# Nanobody changes against a GIY-YIG domain-containing protein

The target is a GIY-YIG domain-containing protein from Actinomycetes.

Target sequence: MTNEIYALPPRATRLIRAEYDKFMDTEDPNDPEWSIGQASAGVYAFYDFDSEPIYVGQTVSNIKDRVGRHLTGQRSDPVGKFVLDPFEVAEVEVWTLPEIATIEGKASLRTQAMKVYESTVYYRLKEKSRFNAVLNEAVPPLPPTVVTLPPSVRGKIVPDELWEDRKHPDVRIARRAAHVGRLAQLVSERQLRGGGLRRTLHLQTQRLEWLTNQRLVELNLVEAKVGEPTDVNDE

Starting nanobody, numbered sequentially along the chain: EVQLVESGGGLVQPGGSLTLSCAASGFTISTYTMAWYRQAPGKKRELVAYIDIDGHANYMKSVKGRFTISRDNAKNSVYLQMNSLRAEDTAVYYCAAADVYTFETYWGQGTLVTVSS

Modelled complex:
């Protein structure tokens, strides 16, 4: 008998899949006859537990399937696993583009039409970022024209039952530090010549530094900056 | 040459039924998501239904329960069974195919469905 209790997904994975399915069943504001997850063309963005934008992607296939691959650790490209930690994705935002889905011919035609929308979302979120960056290893060129983005849907994909555990500052710091360490080791071991993973490593260390600083602030332990006088108490 | 040819359109009274067929040639539909779109006069083309390579069907809300999409890979064909037709279903219906690996798409020329008393 191969269908034992150990073959089932962990409880946390099942809860996240249910919340994800619920989010993806949301009515599409750009095509109300369908859900956002059923759309075959769109741009999506991921946010962490501080509402920091962390990734922008696009698809000309299926939104629910494409985003789902990111969240289950299945890579969409060779470096996707090292760019995005699925456990840091708290919210997803989706811009569906049904008019792009009807462009005839090769997928490259729809992908090219998609580029202006993807770039518009990317630079909008870069501007909103505390770090003036998202974790994408490739930086798209500035969009040649300004486009009006259609209405989007943004929502949580982590259920309330798991939210507090996943967002706990010390848990997030530990998880980010482990990710930075693994990425640094990969860069060192493989002597990578490309800049994409090195850029990602830099961006991840900036976010780790921010998290640790926020924890010091939260615990009222912030120290004076270098060169500033300090009041040292022996007690 | 790659072609999708729709047939089965016509004039039907409200509450009536039609079966649309789409025959593919020049490629095999087995690795393609197959879909029906429609376009009414003065409106943009809209997705009606699609069926994936595993046979899972999906429908727009207003046709769910009335329309059934099916595929027959052995006959290289896709069908749309339309029941309980309404005036608002009047449109040119297009068959479309999208390759699940390359996402290349093909479109038919369309077949007219008119629902009128």
């Amino acid at each position: 008998m191969t269908n034992e209790i150990y073959a089932l997904p962990p409880r946390a994975t099942r809860l996240i899949r249910a919340e994800y399915d619920k989010f993806m069943d949301t009515e599409d504001p750009n095509d109300p006859e369908w859900s956002i997850g059923q759309a075959s063309a769109g741009v999506y963005a991921f946010y962490d537990f501080d509402s920091e934008p962390i990734y922008v992607g696009q698809t000309v296939s299926n939104i629910k399937d494409r985003v789902g691959r990111h969240l289950t650790g299945q890579r969409s490209d060779p470096v996707g696993k090292f760019v995005l930690d699925p456990f840091e994705v708290a919210e997803v935002e989706v811009w569906t583009l049904p008019e792009i889905a009807t462009i005839e011919g090769k997928a490259s035609l729809r992908t090219q039409a998609m580029k202006v929308y993807e770039s518009t979302v990317y630079y909008r979120l870069k501007e909103k970022s505390r770090f003036n960056a998202v974790l994408n290893e490739a930086v798209p060129p500035l969009p040649p024209t300004v486009v009006t983005l259609p209405p989007s849907v943004r929502g949580k994909i982590v259920p309330d039952e798991l939210w507090e555990d996943r967002k706990h500052p010390d848990v997030r710091i530990a998880r980010r530090a482990a990710h930075v360490g693994r990425l640094a080791q990969l860069v060192s071991e493989r002597q990578l010549r490309g800049g994409g993973l090195r850029r990602t490593l830099h961006l991840q260390t900036q976010r780790l530094e921010w998290l640790t600083n926020q924890r010091l602030v939260e615990l009222n332990l912030v120290e004076a900056k270098v060169g500033e006088p300090t009041d040292v108490n022996d007690e | 040459e790659v072609q999708l040819v729709e047939s089965g359109g016509g004039l039907v009274q409200p509450g009536g039924s039609l079966t649309l067929s789409c025959a593919a040639s020049g490629f095999t539909i087995s690795t393609y998501t197959m879909a029906w779109y429609r376009q009414a006069p003065g409106k943009k083309r809209e997705l009606v239904a699609y069926i994936d390579i595993d046979g899972h069907a999906n429908y727009m809300k207003s046709v769910k329960g009335r329309f059934t999409i099916s595929r027959d890979n052995a006959k290289n064909s896709v069908y749309l069974q339309m029941n309980s037709l309404r005036a608002e279903d009047t449109a040119v219906y297009y068959c479309a195919a999208a390759d699940v690996y390359t996402f290349e798409t093909y479109w038919g020329q369309g077949t007219l469905v008119t629902v009128s008393s």

All structures and outcomes here are computed predictions, with no experiment behind them.

## Y50H and N58L

Both changes fall in CDR2 of the starting design, the first incumbent. Y50 and N58 rest against target W34, and N58 hydrogen-bonds to target Q38. The mutant is predicted to bind more weakly and is dropped. It cannot be placed reliably on the target, so disturbed packing around W34 is only a guess.

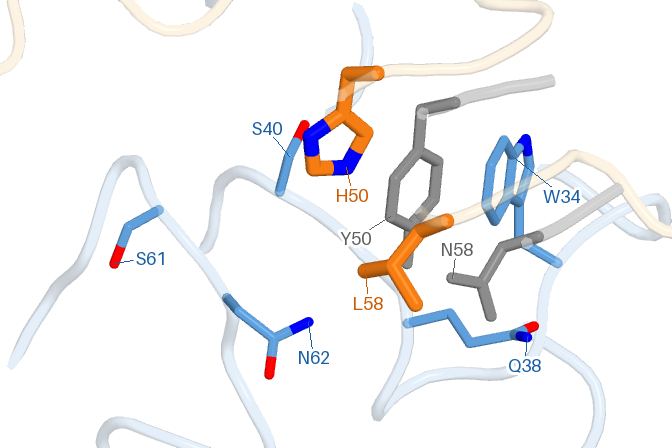
Y50H and N58L near target W34, Q38 and N62, with old side chains gray, new ones orange and target residues blue. The close-ups each come from a single predicted structure, whose polar contacts are dashed; the description keeps to bonds found in a majority of the models.

## N58V and T105Q

This mutant replaces N58 along with CDR3 residue T105, which hydrogen-bonds to target R110 and the backbone of target G105. The pair is computed to be unfavorable, and the incumbent stays. No dependable pose emerges, though valine's inability to form side-chain hydrogen bonds may contribute.

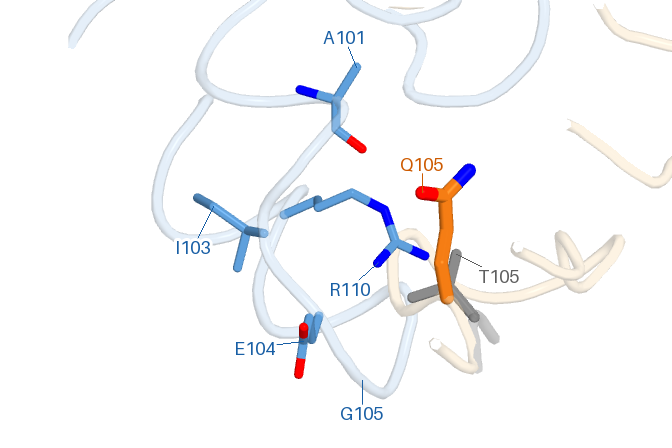
T105Q near target G105 and R110, with the mutant overlaid on the earlier design's pose.

## D52N and H56K

Neither D52 nor H56, both in CDR2, has a consistent target contact. Changing them is predicted to boost binding greatly, and the mutant becomes the incumbent.

K56 lies against target D65 and forms a salt bridge with it, while N52 grazes target S61, N62 and D65. Binder Y50 gains contacts with target Q38, S40 and N62, although the framework loses salt bridges to target E99 and E104. Removing a negative charge and adding a positive one probably suits the acidic D65, but neither change is tested alone.

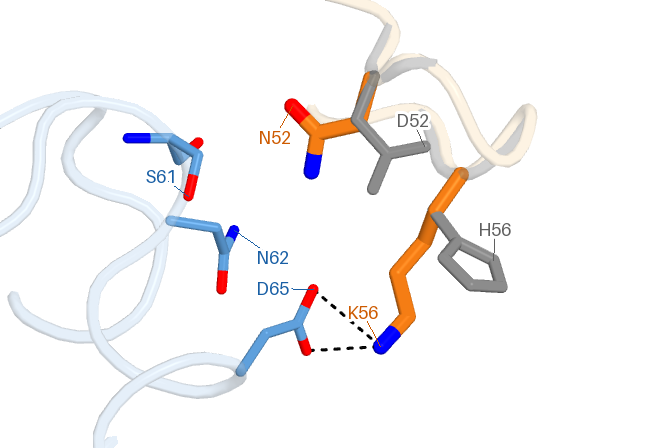
D52N and H56K near target S61, N62 and D65, with the old binder overlaid on the new pose.

## Y59M and E104L

Y59 in CDR2 only brushes target E33, W34 and Q38, while E104 in CDR3 sits against target A107. By the score, the mutant is far inferior and is discarded. Its placement is uncertain, and the modest original contacts do not explain so large a loss.

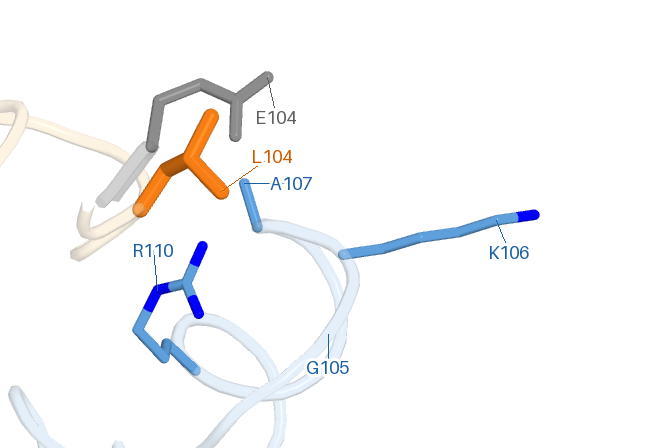
Binder E104L near target A107 and R110, superimposed on the earlier design's pose.

## Y50S and T105E

The incumbent's Y50 packs against target W34 and S40 and hydrogen-bonds to target N62 and the Q38 backbone. T105 touches and hydrogen-bonds to target R110. These changes are predicted to diminish binding sharply and are not kept. The model settles on no clear pose; serine is plausibly too short to span the tyrosine's partners.

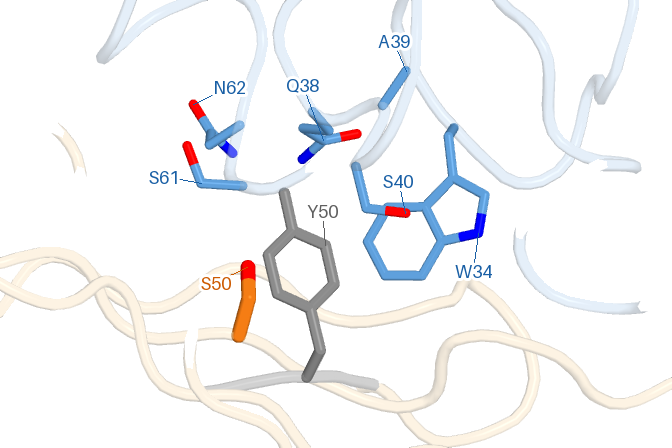
Y50S among target W34, Q38, S40 and N62.

## K56L and N58V

In CDR2, K56 pairs with target D65, and N58 now hydrogen-bonds to target N62. The mutant is predicted to bind much more weakly, so both residues stay. No trustworthy structure results, but hydrocarbon side chains can supply neither polar interaction, which may account for the loss.

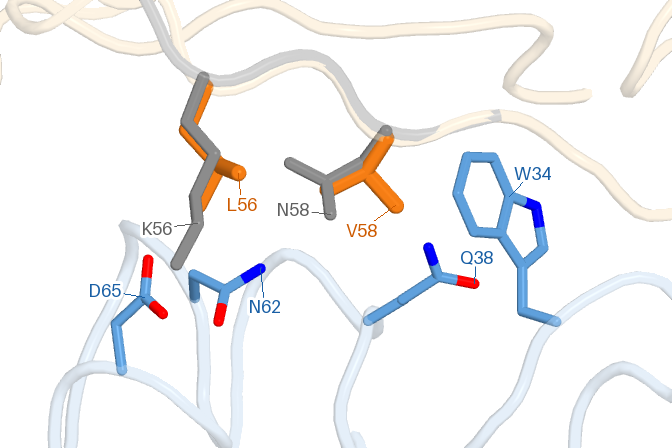
K56L and N58V near target N62 and D65, overlaid on the earlier design's pose.

## V100I and E104G

Within CDR3, V100 leans on target V60 and S61, and E104 on target A107. The combination is computed to be strongly unfavorable and is set aside. Both new residues make only glancing contact, and binder T105 loses hold of target R110. Isoleucine may fit less well, or glycine may loosen the loop.

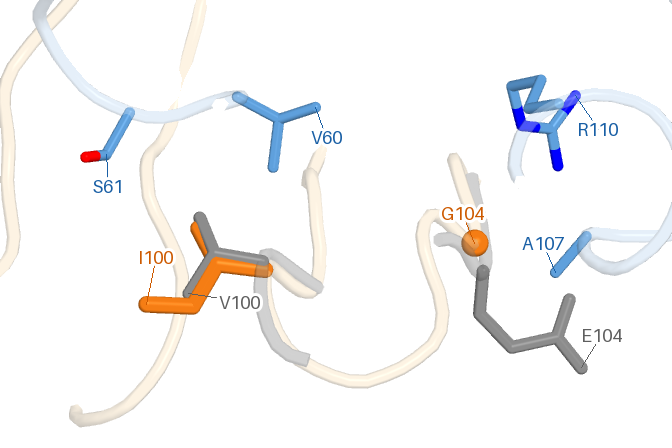
Binder V100I and E104G with target V60, S61, A107 and R110.

## V100T and Y101R

V100, against target V60 and S61, changes together with its CDR3 neighbor Y101, which has no lasting target contact. This mutant is superior by the score and takes over as the incumbent.

T100 keeps valine's contacts, R101 finds no stable partner, and T105 stops packing against target R110 but keeps its hydrogen bond. The contacts do not explain the gain. Threonine may offer valine's shape with a polarity better suited to target S61, though arginine could equally be responsible.

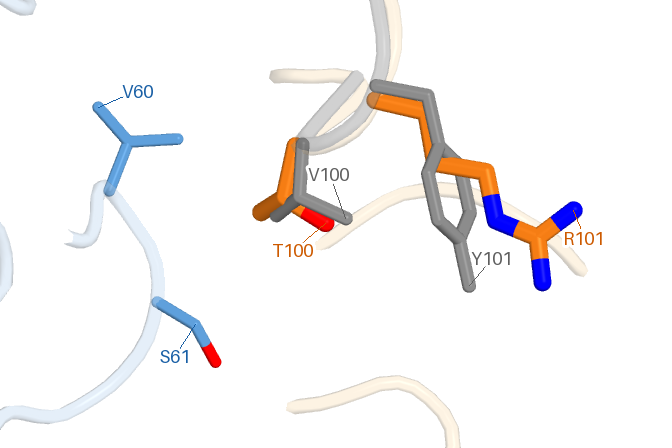
V100T and Y101R with target V60 and S61.

## T100W and F103V

T100 meets target V60 and S61. Further along CDR3, F103 nestles against target V60 and the helical residues A107, R110, T111 and M114. Much weaker binding is predicted for the mutant, and the incumbent stands. V103 retains only V60 and R110, and W100 only S61. Valine probably underfills the phenylalanine's site, while tryptophan may be too bulky for its own.

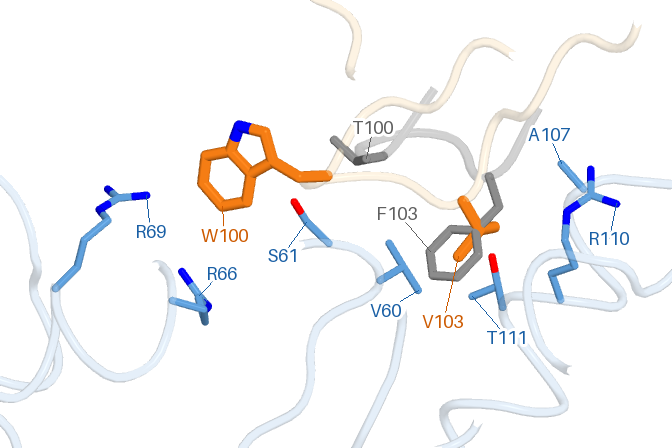
T100W and F103V near target V60, S61, A107, R110 and T111.

## Y50H and N52H

Y50 spans target W34, Q38, S40 and N62, whereas N52 just reaches target D65. The two histidines are computed to be highly unfavorable and are not adopted. H50 keeps W34 and the Q38 backbone but loses S40 and N62, and H52 remains peripheral. The shorter ring at position 50 likely lacks tyrosine's reach.

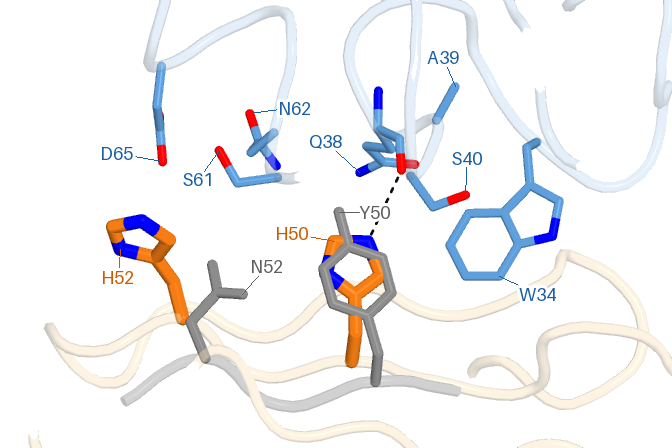
Y50H and N52H beside target W34, Q38, S40, N62 and D65.

## Y50K and T105V

Here Y50, with those same partners, changes alongside T105, which hydrogen-bonds to target R110. The pair is predicted to diminish binding greatly, leaving the incumbent in place. K50 preserves only the bond to the target Q38 backbone. V105 touches R110 without hydrogen-bonding to it and makes a backbone bond to target G105, while binder T100 loses its packing. The missing aromatic ring and threonine hydroxyl may both matter.

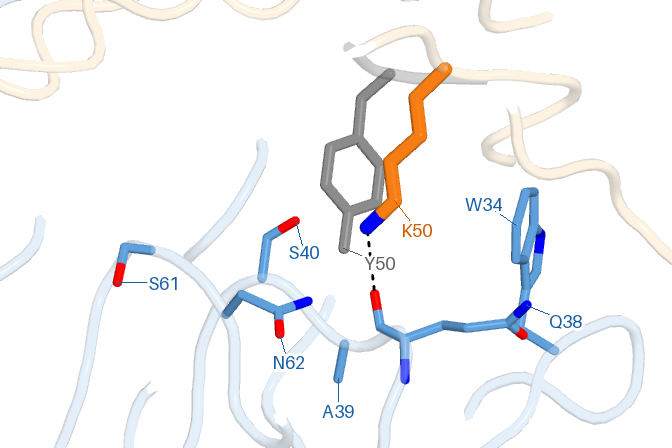
Y50K with target W34, Q38, S40 and N62.

## N58R and T100I

N58 now only skims target W34, Q38 and N62, and T100 rests on target V60 and S61. The mutant is far inferior by the score and is dropped. Its binding mode is unresolved, leaving the cause open, although both mutants containing I100 fare poorly.

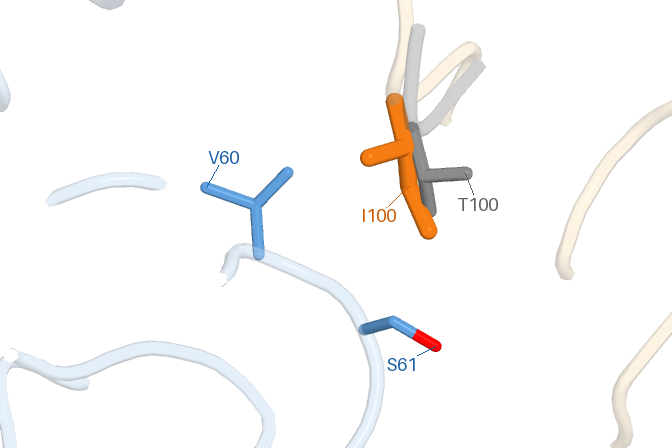
T100I near target V60 and S61, superimposed on the earlier design's pose.

## T102N and F103N

Binder T102 in CDR3 lightly touches target A107 and T111, while F103 lies between that helix and target V60. This mutant is predicted to bind far more weakly and is not carried forward. N102 grazes A107. N103 keeps V60 and gains a hydrogen bond to T111 but no longer packs against the helix, suggesting that a polar bond cannot replace the ring's broad nonpolar contact.

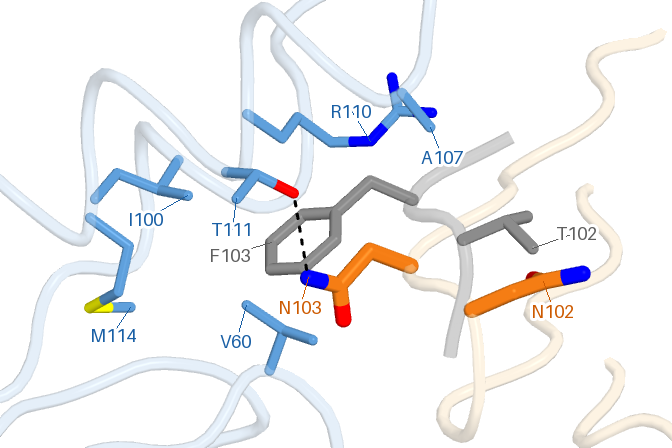
Binder T102N and F103N near target V60, A107, R110, T111 and M114.

## T102V and E104S

Both CDR3 residues make only faint contact, T102 with target A107 and T111, and E104 with target A107 and R110. The changes are computed to be very unfavorable, so the incumbent is retained. V102 has no persistent partner, and S104 brushes R110. Elsewhere, binder Y50 loses target S40 and N62, and T100 loses target V60, perhaps because an altered loop shifts the whole nanobody.

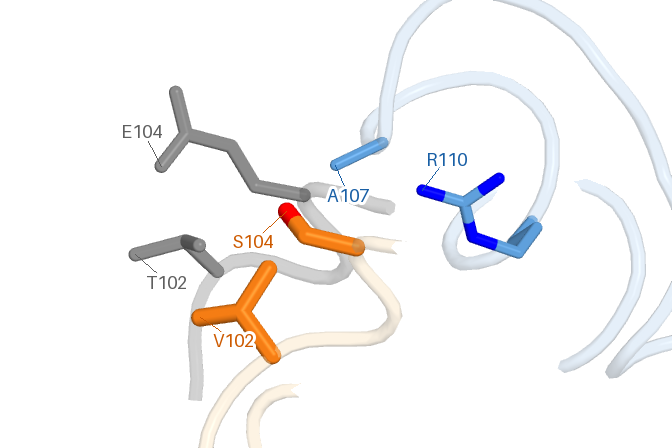
Binder T102V and E104S beside target A107 and R110.

## D52N, H56K, V100T and Y101R together

The best design carries these four changes and is predicted to bind far more tightly than the start, with moderate confidence in its modelled interface.

Final sequence: EVQLVESGGGLVQPGGSLTLSCAASGFTISTYTMAWYRQAPGKKRELVAYINIDGKANYMKSVKGRFTISRDNAKNSVYLQMNSLRAEDTAVYYCAAADTRTFETYWGQGTLVTVSS

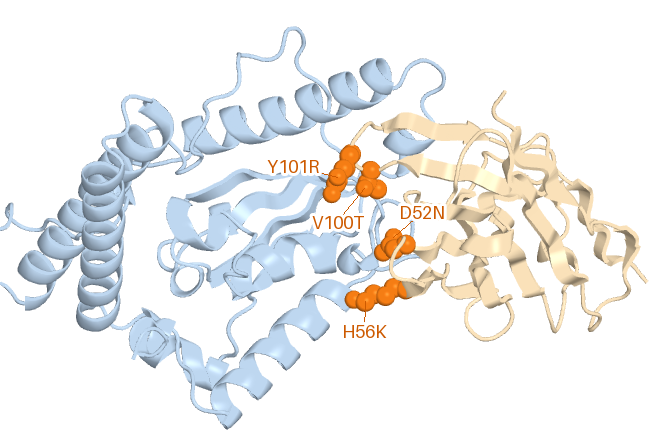
The final complex, with the target pale blue, the binder pale orange and side chains that differ from the start as orange spheres.

## What the predictions favor

The predictions favor two aromatic anchors on the binder: Y50, reaching target W34, Q38, S40 and N62, and F103, covering target V60 and the helix from A107 to M114. A compact residue at binder position 100 suits target V60 and S61, and T105 supplies a hydrogen bond to target R110. In the unvaried framework, L47, M60, K61 and S62 engage the target's E33–W34 loop, K61 pairs with target E27, and Y37 and W107 rest on target T102.

Near target D65, neutral N52 with positive K56 is preferred, although the K56 salt bridge is not among the final model's main contacts. T100 and R101 are likewise supported only as a pair.

The predictions argue against replacing either anchor, enlarging position 100, or putting hydrophobic residues at 56 and 58. Light contact does not make a position free to change, since every mutant altering binder N58, Y59, T102 or E104 is inferior by the score. Because all changes come in pairs, these single-position preferences remain inferences.